Designing a nanobody against the ribosomal silencing factor RsfS

This site on RsfS, a ribosomal silencing factor from Candidatus Aerophobetes, mixes oily side chains on strands and helices with loops bearing charges, hydroxyls and backbone groups. A binder must cover the former while repaying the latter for any water it displaces. All structures and outcomes here come from modelling rather than measurement, so real binding may differ.

Target sequence: MRISRRKRDLIPKRLIKDAIKIVEDKKAKDIVLLNLKEISTITDYFIICGGESSLHMRSIAQELEENLSKQGVTLLNPKDFMNNRWILLDFGSIVVHIFSQAGRDFYQLERLWADAGKTIVSDQ

Starting nanobody (VHH): QVQLVESGGGLVQAGDSLRLACAASGIGSKAPLMGWFRQAPGKEREYIARIERKDDKAYYADSVKGRYTISRDNAKNTAYLQMNSLKPEDTANYYCAALVYFKYSWYGEFTIYWGQGTQVTVSS

The two are predicted to dock like this:
């Protein structure tokens, strides 16, 4: 049985909206959404944002994991919330990247998908 | 110690072909994604192409589509860039990048490595 294209698109949109609201409410910096549909087999979307400290980055990650878990969305990768440069949360159709400013500048993750549709959610 | 080493650059005439290689060493697993970028003097680094380990799926920037082909040898952890019908505007330093990301990995490893570049010069 085939799931229609329209039904699959709607499921990720709700997850994206919820994840973006969580990171916004936690005051994440420079929130960017990358659309990887049609240009990657890794996932459908990246949400990339910054934290001002390792404690701030951990707070964002914990809120994402706790809130999305209550909605039945399971974190698929091992927790590494103690990383002070780059925390990655893989929720399947979306992957959330939380960087320190130094980590964001060093890794330049967004350049690997420069051809992706990009939505700037906040630009502090 | 992880290293990405680009090779195959040089001076060629317009219309010529050139093949670049990027050998990744020190990575304990095969990189899920490798990519090529270029930087001309006074310009920002430009995305060219990337290839995913899964199904060897390749993606290209519009500026090189139809002229460049990216491929990989997973046994050697090496990416290749075949560049045909070269133009003087293709003159740049060409950089390789490798993304290490293992979805569902016990360690959740995620990072990006960049090479130091190989020069390609295309004369009229």
């Amino acid at each position: 049985m085939r799931i229609s294209r329209r039904k699959r698109d709607l499921i990720p949109k709700r997850l994206i909206k919820d994840a973006i609201k969580i990171v916004e409410d936690k005051k994440a910096k420079d929130i960017v959404l990358l659309n990887l549909k049609e240009i990657s087999t890794i996932t459908d979307y990246f949400i990339i944002c910054g934290g001002e400290s390792s404690l701030h980055m951990r707070s964002i990650a914990q809120e994402l994991e706790e809130n999305l878990s209550k909605q039945g969305v399971t974190l698929l990768n091992p927790k590494d919330f103690m990383n002070n440069r780059w925390i990655l949360l893989d929720f399947g159709s979306i992957v959330v990247h939380i960087f320190s400013q130094a980590g964001r500048d060093f890794y330049q993750l967004e350049r690997l998908w420069a051809d992706a549709g990009k939505t700037i959610v906040s630009d502090q | 110690q992880v290293q990405l080493v680009e090779s195959g650059g040089g001076l060629v005439q317009a219309g010529d072909s050139l093949r670049l290689a990027c050998a990744a060493s020190g990575i304990g697993s095969k990189a899920p994604l490798m990519g090529w970028f270029r930087q001309a003097p006074g310009k920002e680094r430009e995305y060219i192409a990337r290839i995913e380990r899964k199904d060897d799926k390749a993606y290209y920037a519009d500026s090189v589509k139809g002229r460049y082909t990216i491929s990989r040898d997973n046994a050697k952890n090496t990416a290749y860039l075949q560049m045909n019908s070269l133009k003087p505007e293709d003159t740049a330093n060409y950089y390789c990048a490798a993304l290490v990301y293992f979805k569902y990995s016990w360690y959740g490893e995620f990072t990006i490595y960049w090479g130091q570049g190989t020069q390609v010069t295309v004369s009229s």

Numbering runs sequentially along each chain, not by an antibody scheme. Every trial makes substitutions in the incumbent, the best binder so far, and is judged against it.

Problem 1. What does L99N, in CDR3, do to the starting design?

Solution. It is predicted to impair binding severely. Binder Leu99 rests against target Trp113, whereas with Asn the model cannot place the nanobody reliably. A polar amide is probably a poor substitute for hydrocarbon beside an indole ring.

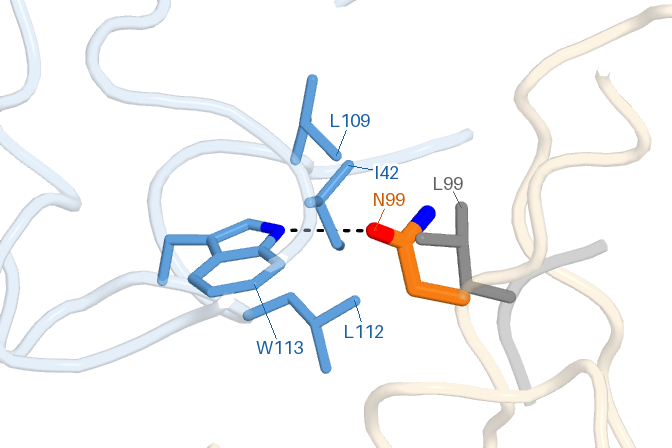
L99N near target Ile42, Leu109, Leu112 and Trp113, with the old side chain gray, the new one orange and target residues blue. Here and below, any dashes link polar atoms that lie close in one sampled model; the text goes by what most predictions agree on, which may be fewer bonds.

Problem 2. How does L33Y/Y59L, spanning CDR1 and CDR2, fare?

Solution. The calculation strongly disfavors the pair, and no dependable complex emerges. In the incumbent, binder Leu33 touches target Trp113, while binder Tyr59 lies against target Ile39 and Ser40 and hydrogen-bonds to the latter's backbone. Added bulk at 33 or the missing hydroxyl at 59 could be responsible.

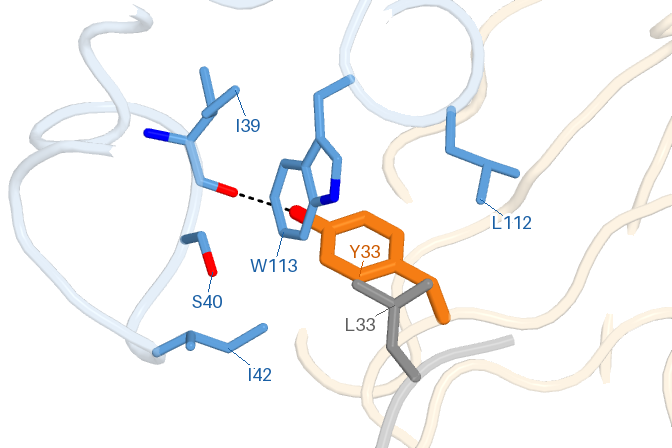
L33Y near target Ile39, Ser40, Ile42, Leu112 and Trp113.

Problem 3. What follows from W106Y in CDR3?

Solution. Predicted binding is essentially unchanged. Binder Trp106 only grazes target Pro78, and Tyr makes no lasting contact, so little seems to be at stake in this pose. The incumbent stays.

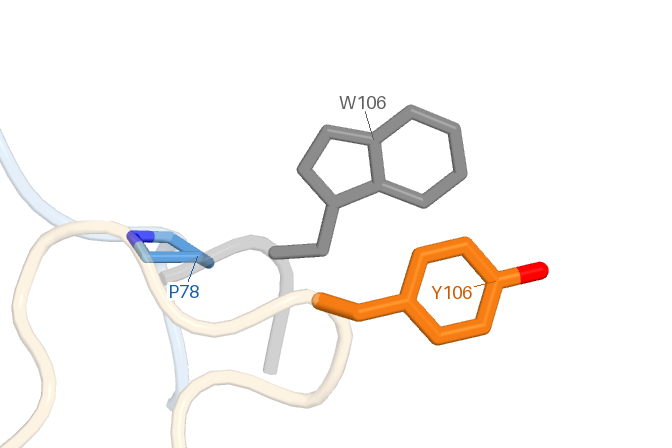
W106Y beside target Pro78.

Problem 4. What is the effect of T111V, also in CDR3?

Solution. It is computed to be highly unfavorable, leaving the binding mode uncertain. Binder Thr111 merely brushes target Trp86 and Tyr107, which does not explain so large a loss. Val has a similar shape but no hydroxyl, so that group may support the loop's conformation.

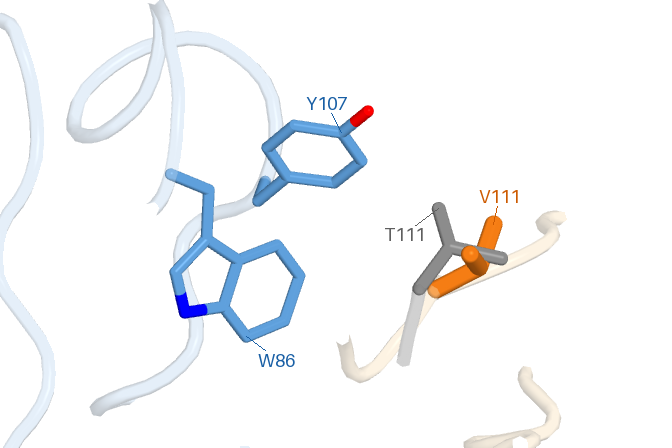
T111V beside target Trp86 and Tyr107.

Problem 5. How does E52Y/G108D, in CDR2 and CDR3, compare?

Solution. Predicted binding is sharply reduced, with no credible placement. Binder Glu52 had hydrogen-bonded to target Ser40 and Thr41, including the Thr41 backbone, while binder Gly108 skimmed target Pro78. Tyr may disrupt those bonds, or Asp may restrict a loop that needs glycine's flexibility.

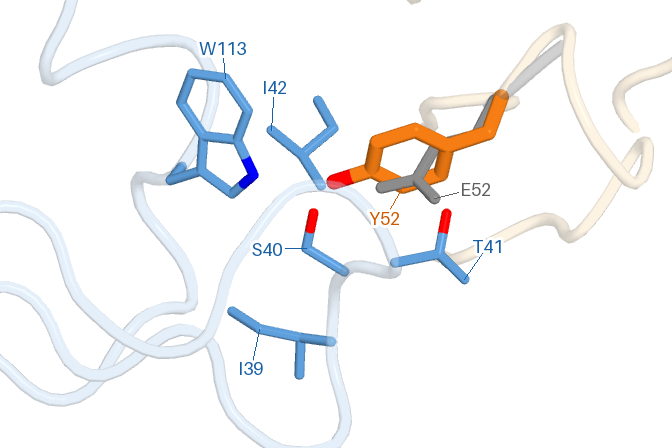
E52Y, overlaid on the earlier pose, near target Ile39, Ser40, Thr41, Ile42 and Trp113.

Problem 6. What happens with E52N alone?

Solution. It is predicted to be very harmful, and the model settles on no complex. Asn can form hydrogen bonds, but it is shorter than Glu and uncharged. It plausibly cannot reproduce the links to target Ser40 and Thr41 that support this pose.

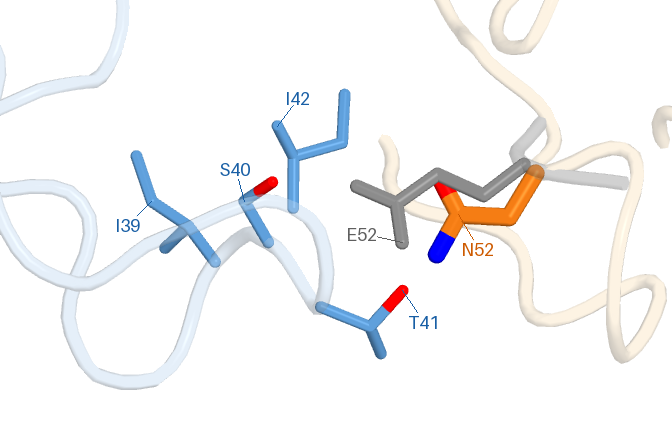
E52N, overlaid on the earlier pose, near target Ile39, Ser40, Thr41 and Ile42.

Problem 7. What does L33M/K103T, in CDR1 and CDR3, do?

Solution. The pair is predicted to impair binding greatly, and its docking is unreliable. Thr cannot keep the salt bridge from binder Lys103 to target Asp90, and flexible Met may fit target Trp113 less well than binder Leu33 did. Their shares of the loss cannot be separated.

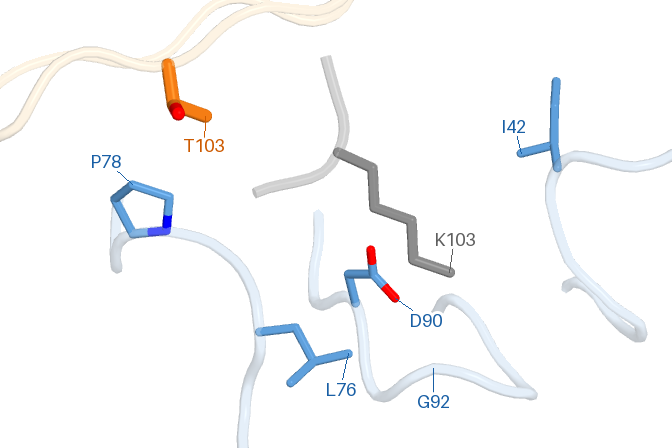
K103T, overlaid on the earlier pose, near target Ile42, Leu76, Pro78, Asp90 and Gly92.

Problem 8. How does the calculation judge F110W in CDR3?

Solution. It favors the substitution. Binder Phe110 covers target Trp86, Leu88 and His97 on the strands, and Trp keeps these while reaching target Ile42 and Phe46. The larger ring appears to fill this hydrophobic patch more completely. Binder Trp114, in the framework, also gains contact with target Leu112. F110W joins the incumbent.

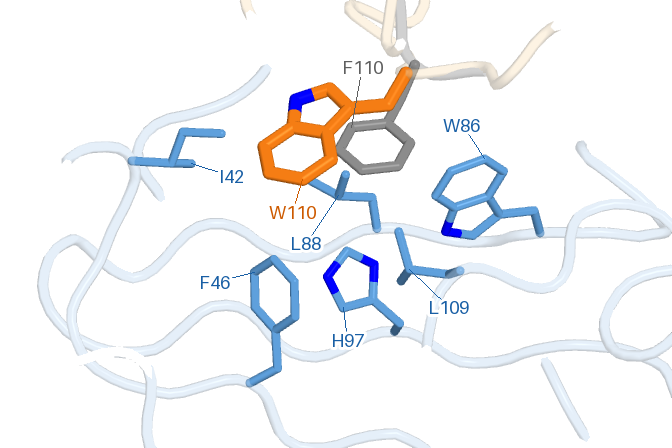
F110W among target Ile42, Phe46, Trp86, Leu88, His97 and Leu109.

Problem 9. What comes of R50I in CDR2?

Solution. Predicted binding is much reduced, with no trustworthy pose. Binder Arg50 hydrogen-bonds to the backbone of target Ile39 and Leu112, leans on target Trp113 and forms a salt bridge with target Asp115. Ile lacks the reach, donors and charge that probably anchor this arrangement.

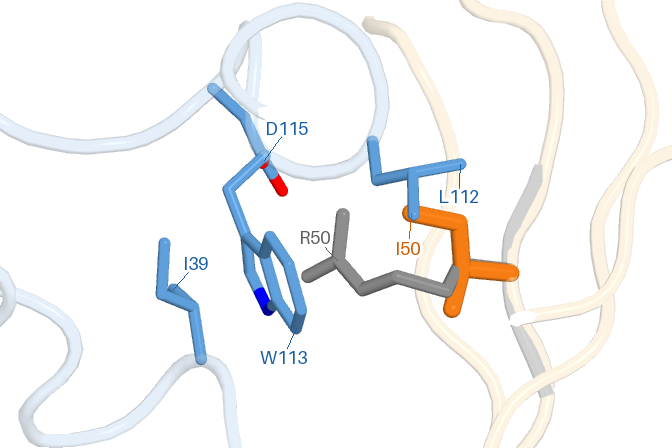
R50I, overlaid on the earlier pose, near target Ile39, Leu112, Trp113 and Asp115.

Problem 10. What is the outcome of T111Y?

Solution. It is strongly disfavored by the calculation, which finds no convincing complex. Again, the faint contacts of binder Thr111 with target Trp86 and Tyr107 offer no explanation. Since Val and Tyr both fare badly, the loop may need small size and a hydroxyl together.

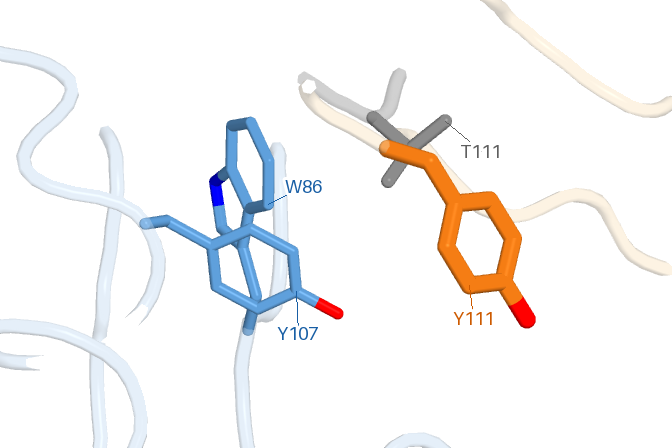
T111Y beside target Trp86 and Tyr107.

Problem 11. What does I112V, in CDR3, change?

Solution. It is predicted to improve binding. Binder Val112 meets the same target residues as Ile did: Trp86, Tyr107, Leu109 and Leu112. The contacts therefore do not reveal the cause, although dropping one carbon might ease a tight fit. I112V is carried forward.

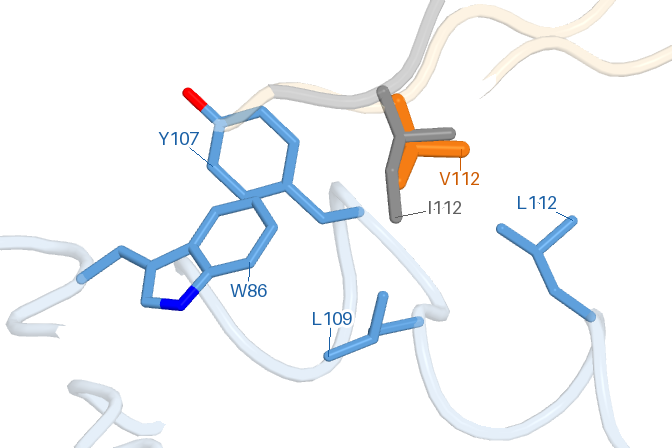
I112V among target Trp86, Tyr107, Leu109 and Leu112.

Problem 12. How does P32E, in CDR1, fare?

Solution. It is predicted to be harmless, with no clear benefit. Neither Pro nor Glu engages the target consistently here. Binder Lys57 picks up target Thr41, and binder Leu99 picks up target Leu112, but the incumbent is retained.

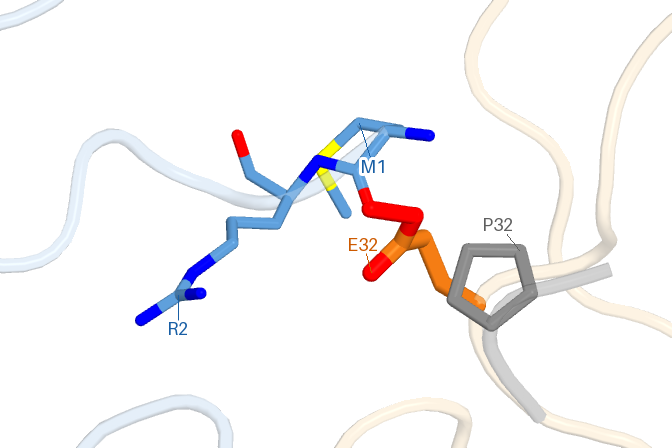
P32E with target Met1 and Arg2.

Problem 13. What does L99N do now that the binder carries Trp110 and Val112?

Solution. It is again computed to be very unfavorable. The contact of binder Leu99 with target Trp113 gives way to an uncertain pose, suggesting that gains elsewhere in CDR3 cannot offset a polar group here.

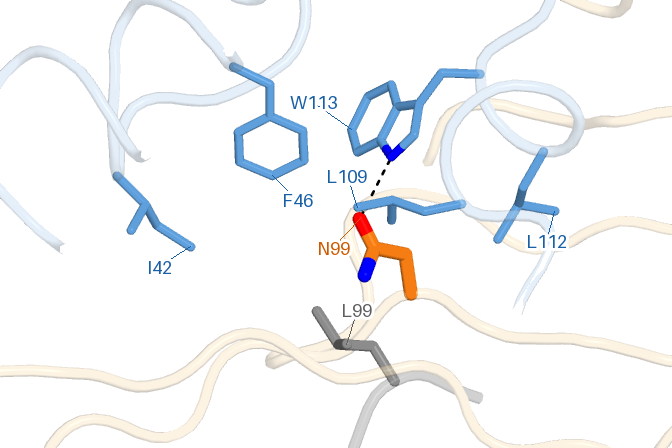
L99N near target Ile42, Phe46, Leu109, Leu112 and Trp113.

Problem 14. And the combination L99N/G108N?

Solution. Predicted binding drops steeply, without a reliable complex. Binder Gly108 has no persistent target contact to lose. Removing binder Leu99 from target Trp113 is already enough to produce such a drop, so little can be learned about G108N.

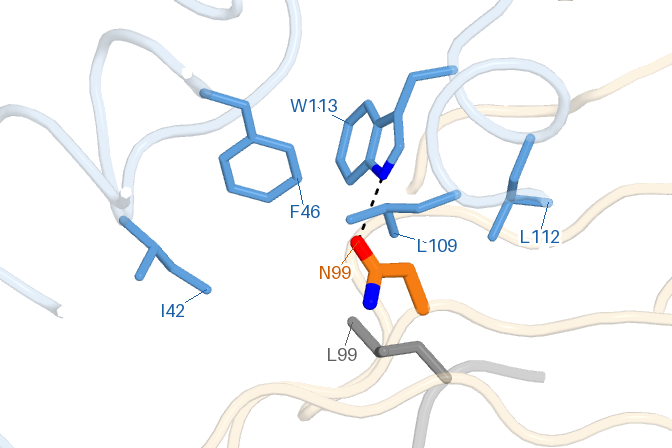
L99N, from L99N/G108N, near target Ile42, Phe46, Leu109, Leu112 and Trp113.

Problem 15. What is the effect of R50S?

Solution. It is predicted to be very harmful. Binder Ser50 only grazes target Leu112, giving up the backbone hydrogen bonds, the Trp113 contact and the Asp115 salt bridge that Arg made with the target. The nanobody shifts, parting binder Tyr47 from target Asp115 and binder Glu52 from target Ser40. New contacts, such as binder Tyr59 with target Ala114, do not compensate. Like R50I, this suggests that the incumbent's pose needs a long, cationic donor.

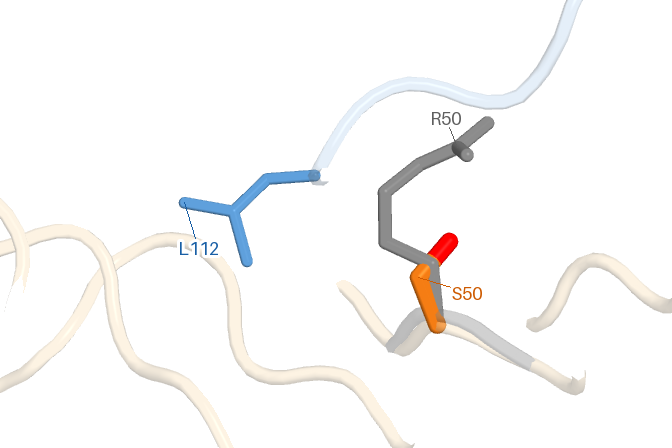
R50S near target Leu112, with the old binder overlaid on the new pose.

Problem 16. What happens with P32E/E52S?

Solution. The pair is computed to be favorable, and the nanobody changes position. Binder Glu32, where Pro made no regular contact, hydrogen-bonds to target Ser40 and touches target Ile42. Binder Ser52 trades Glu's bonds to target Ser40 and Thr41 for one to the backbone of target Glu38, and sits against target Ile39. Binder Lys54 gains hydrogen bonds to the backbone of target Lys37 and Ile39.

Binder Leu33 moves from target Trp113 to Ile39, binder Tyr47 leaves target Asp115, and binder Arg50 loses its bond to target Ile39. Perhaps small Ser lets CDR2 approach the loop while Glu32 takes over at target Ser40. P32E alone was neutral and E52S is untested alone, so the credit stays with the pair. Both enter the incumbent.

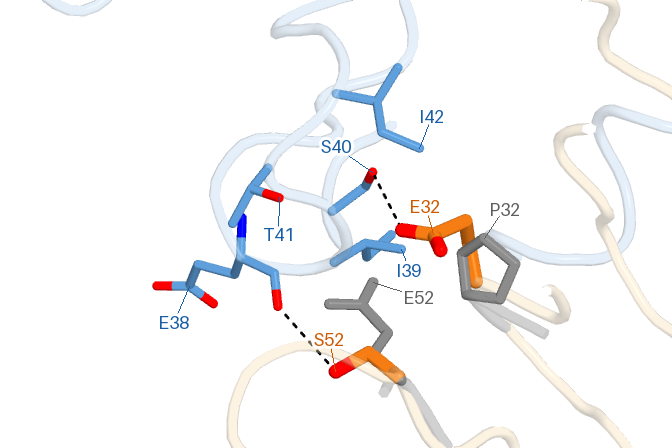
P32E/E52S near target Glu38, Ile39, Ser40, Thr41 and Ile42, with the old binder overlaid on the new pose.

Problem 17. What does S52R do?

Solution. It is predicted to impair binding heavily. Binder Arg52 still touches target Ile39 and gains a salt bridge with target Asp115, but loses Ser's bond to the target Glu38 backbone. Binder Glu32 lets go of target Ser40, and binder Leu33 returns from target Ile39 to Trp113. The long side chain seems to undo the close fit to the loop, which a new salt bridge does not repay.

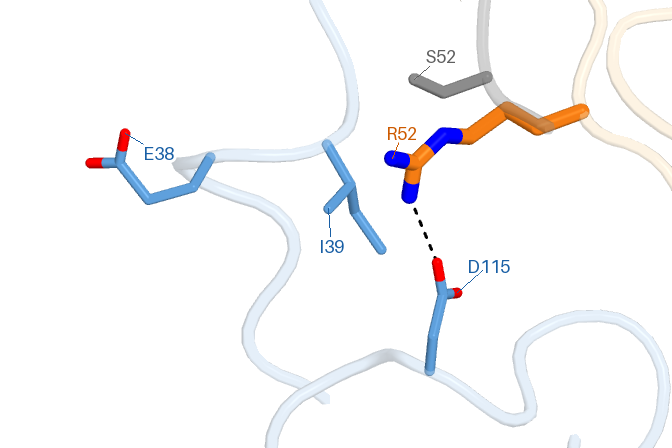
S52R near target Glu38, Ile39 and Asp115.

Problem 18. How does L33Y/L99V compare with the incumbent?

Solution. The calculation disfavors it by a wide margin and yields no dependable pose. Binder Leu33 now lies against target Ile39 and Leu112, and binder Leu99 against target Phe46. Tyr may crowd the first site, or Val may fall short of the second.

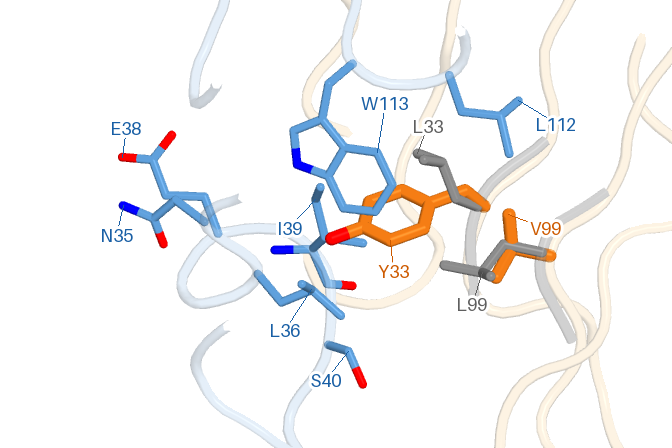
L33Y/L99V, overlaid on the earlier pose, near target Leu36, Glu38, Ile39, Ser40, Leu112 and Trp113.

The best design is that of trial 16, carrying P32E/E52S/F110W/I112V. Its modelled interface is confident, and it is predicted to bind far better than the starting nanobody.

Final sequence: QVQLVESGGGLVQAGDSLRLACAASGIGSKAELMGWFRQAPGKEREYIARISRKDDKAYYADSVKGRYTISRDNAKNTAYLQMNSLKPEDTANYYCAALVYFKYSWYGEWTVYWGQGTQVTVSS

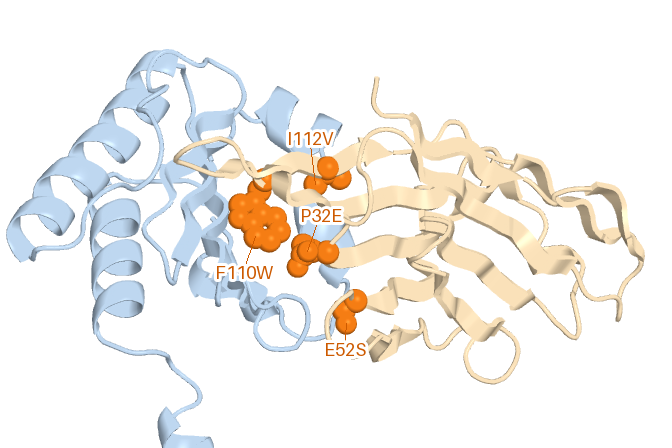
The final complex, with the target pale blue, the binder pale orange and side chains that differ from the start as orange spheres.

The predictions favor a hydrophobic center. Binder position 110 suits a large aromatic, with Trp finally covering target Leu36, Ile42, Thr43, Phe46, Leu88 and Val95. Position 112 suits compact Val against target Leu109 and Leu112. Leu is best kept at 99, facing target Phe46, and at 33, although 33 was only varied in pairs. Binder framework residues Phe37, Arg45, Tyr47 and Trp114 extend the interface around the target's helix.

Along the target loop from Lys37 to Ile42, the predictions favor well-placed hydrogen bonds: binder Glu32 together with small Ser52, supported by Lys54 and a salt bridge from binder Lys57 to target Glu38. They argue against a polar amide at binder position 99, Asn or Arg at 52 in the settings tried, and replacing Thr111 despite its modest contacts. Shortening binder Arg50 is also disfavored, though that evidence comes from the earlier pose.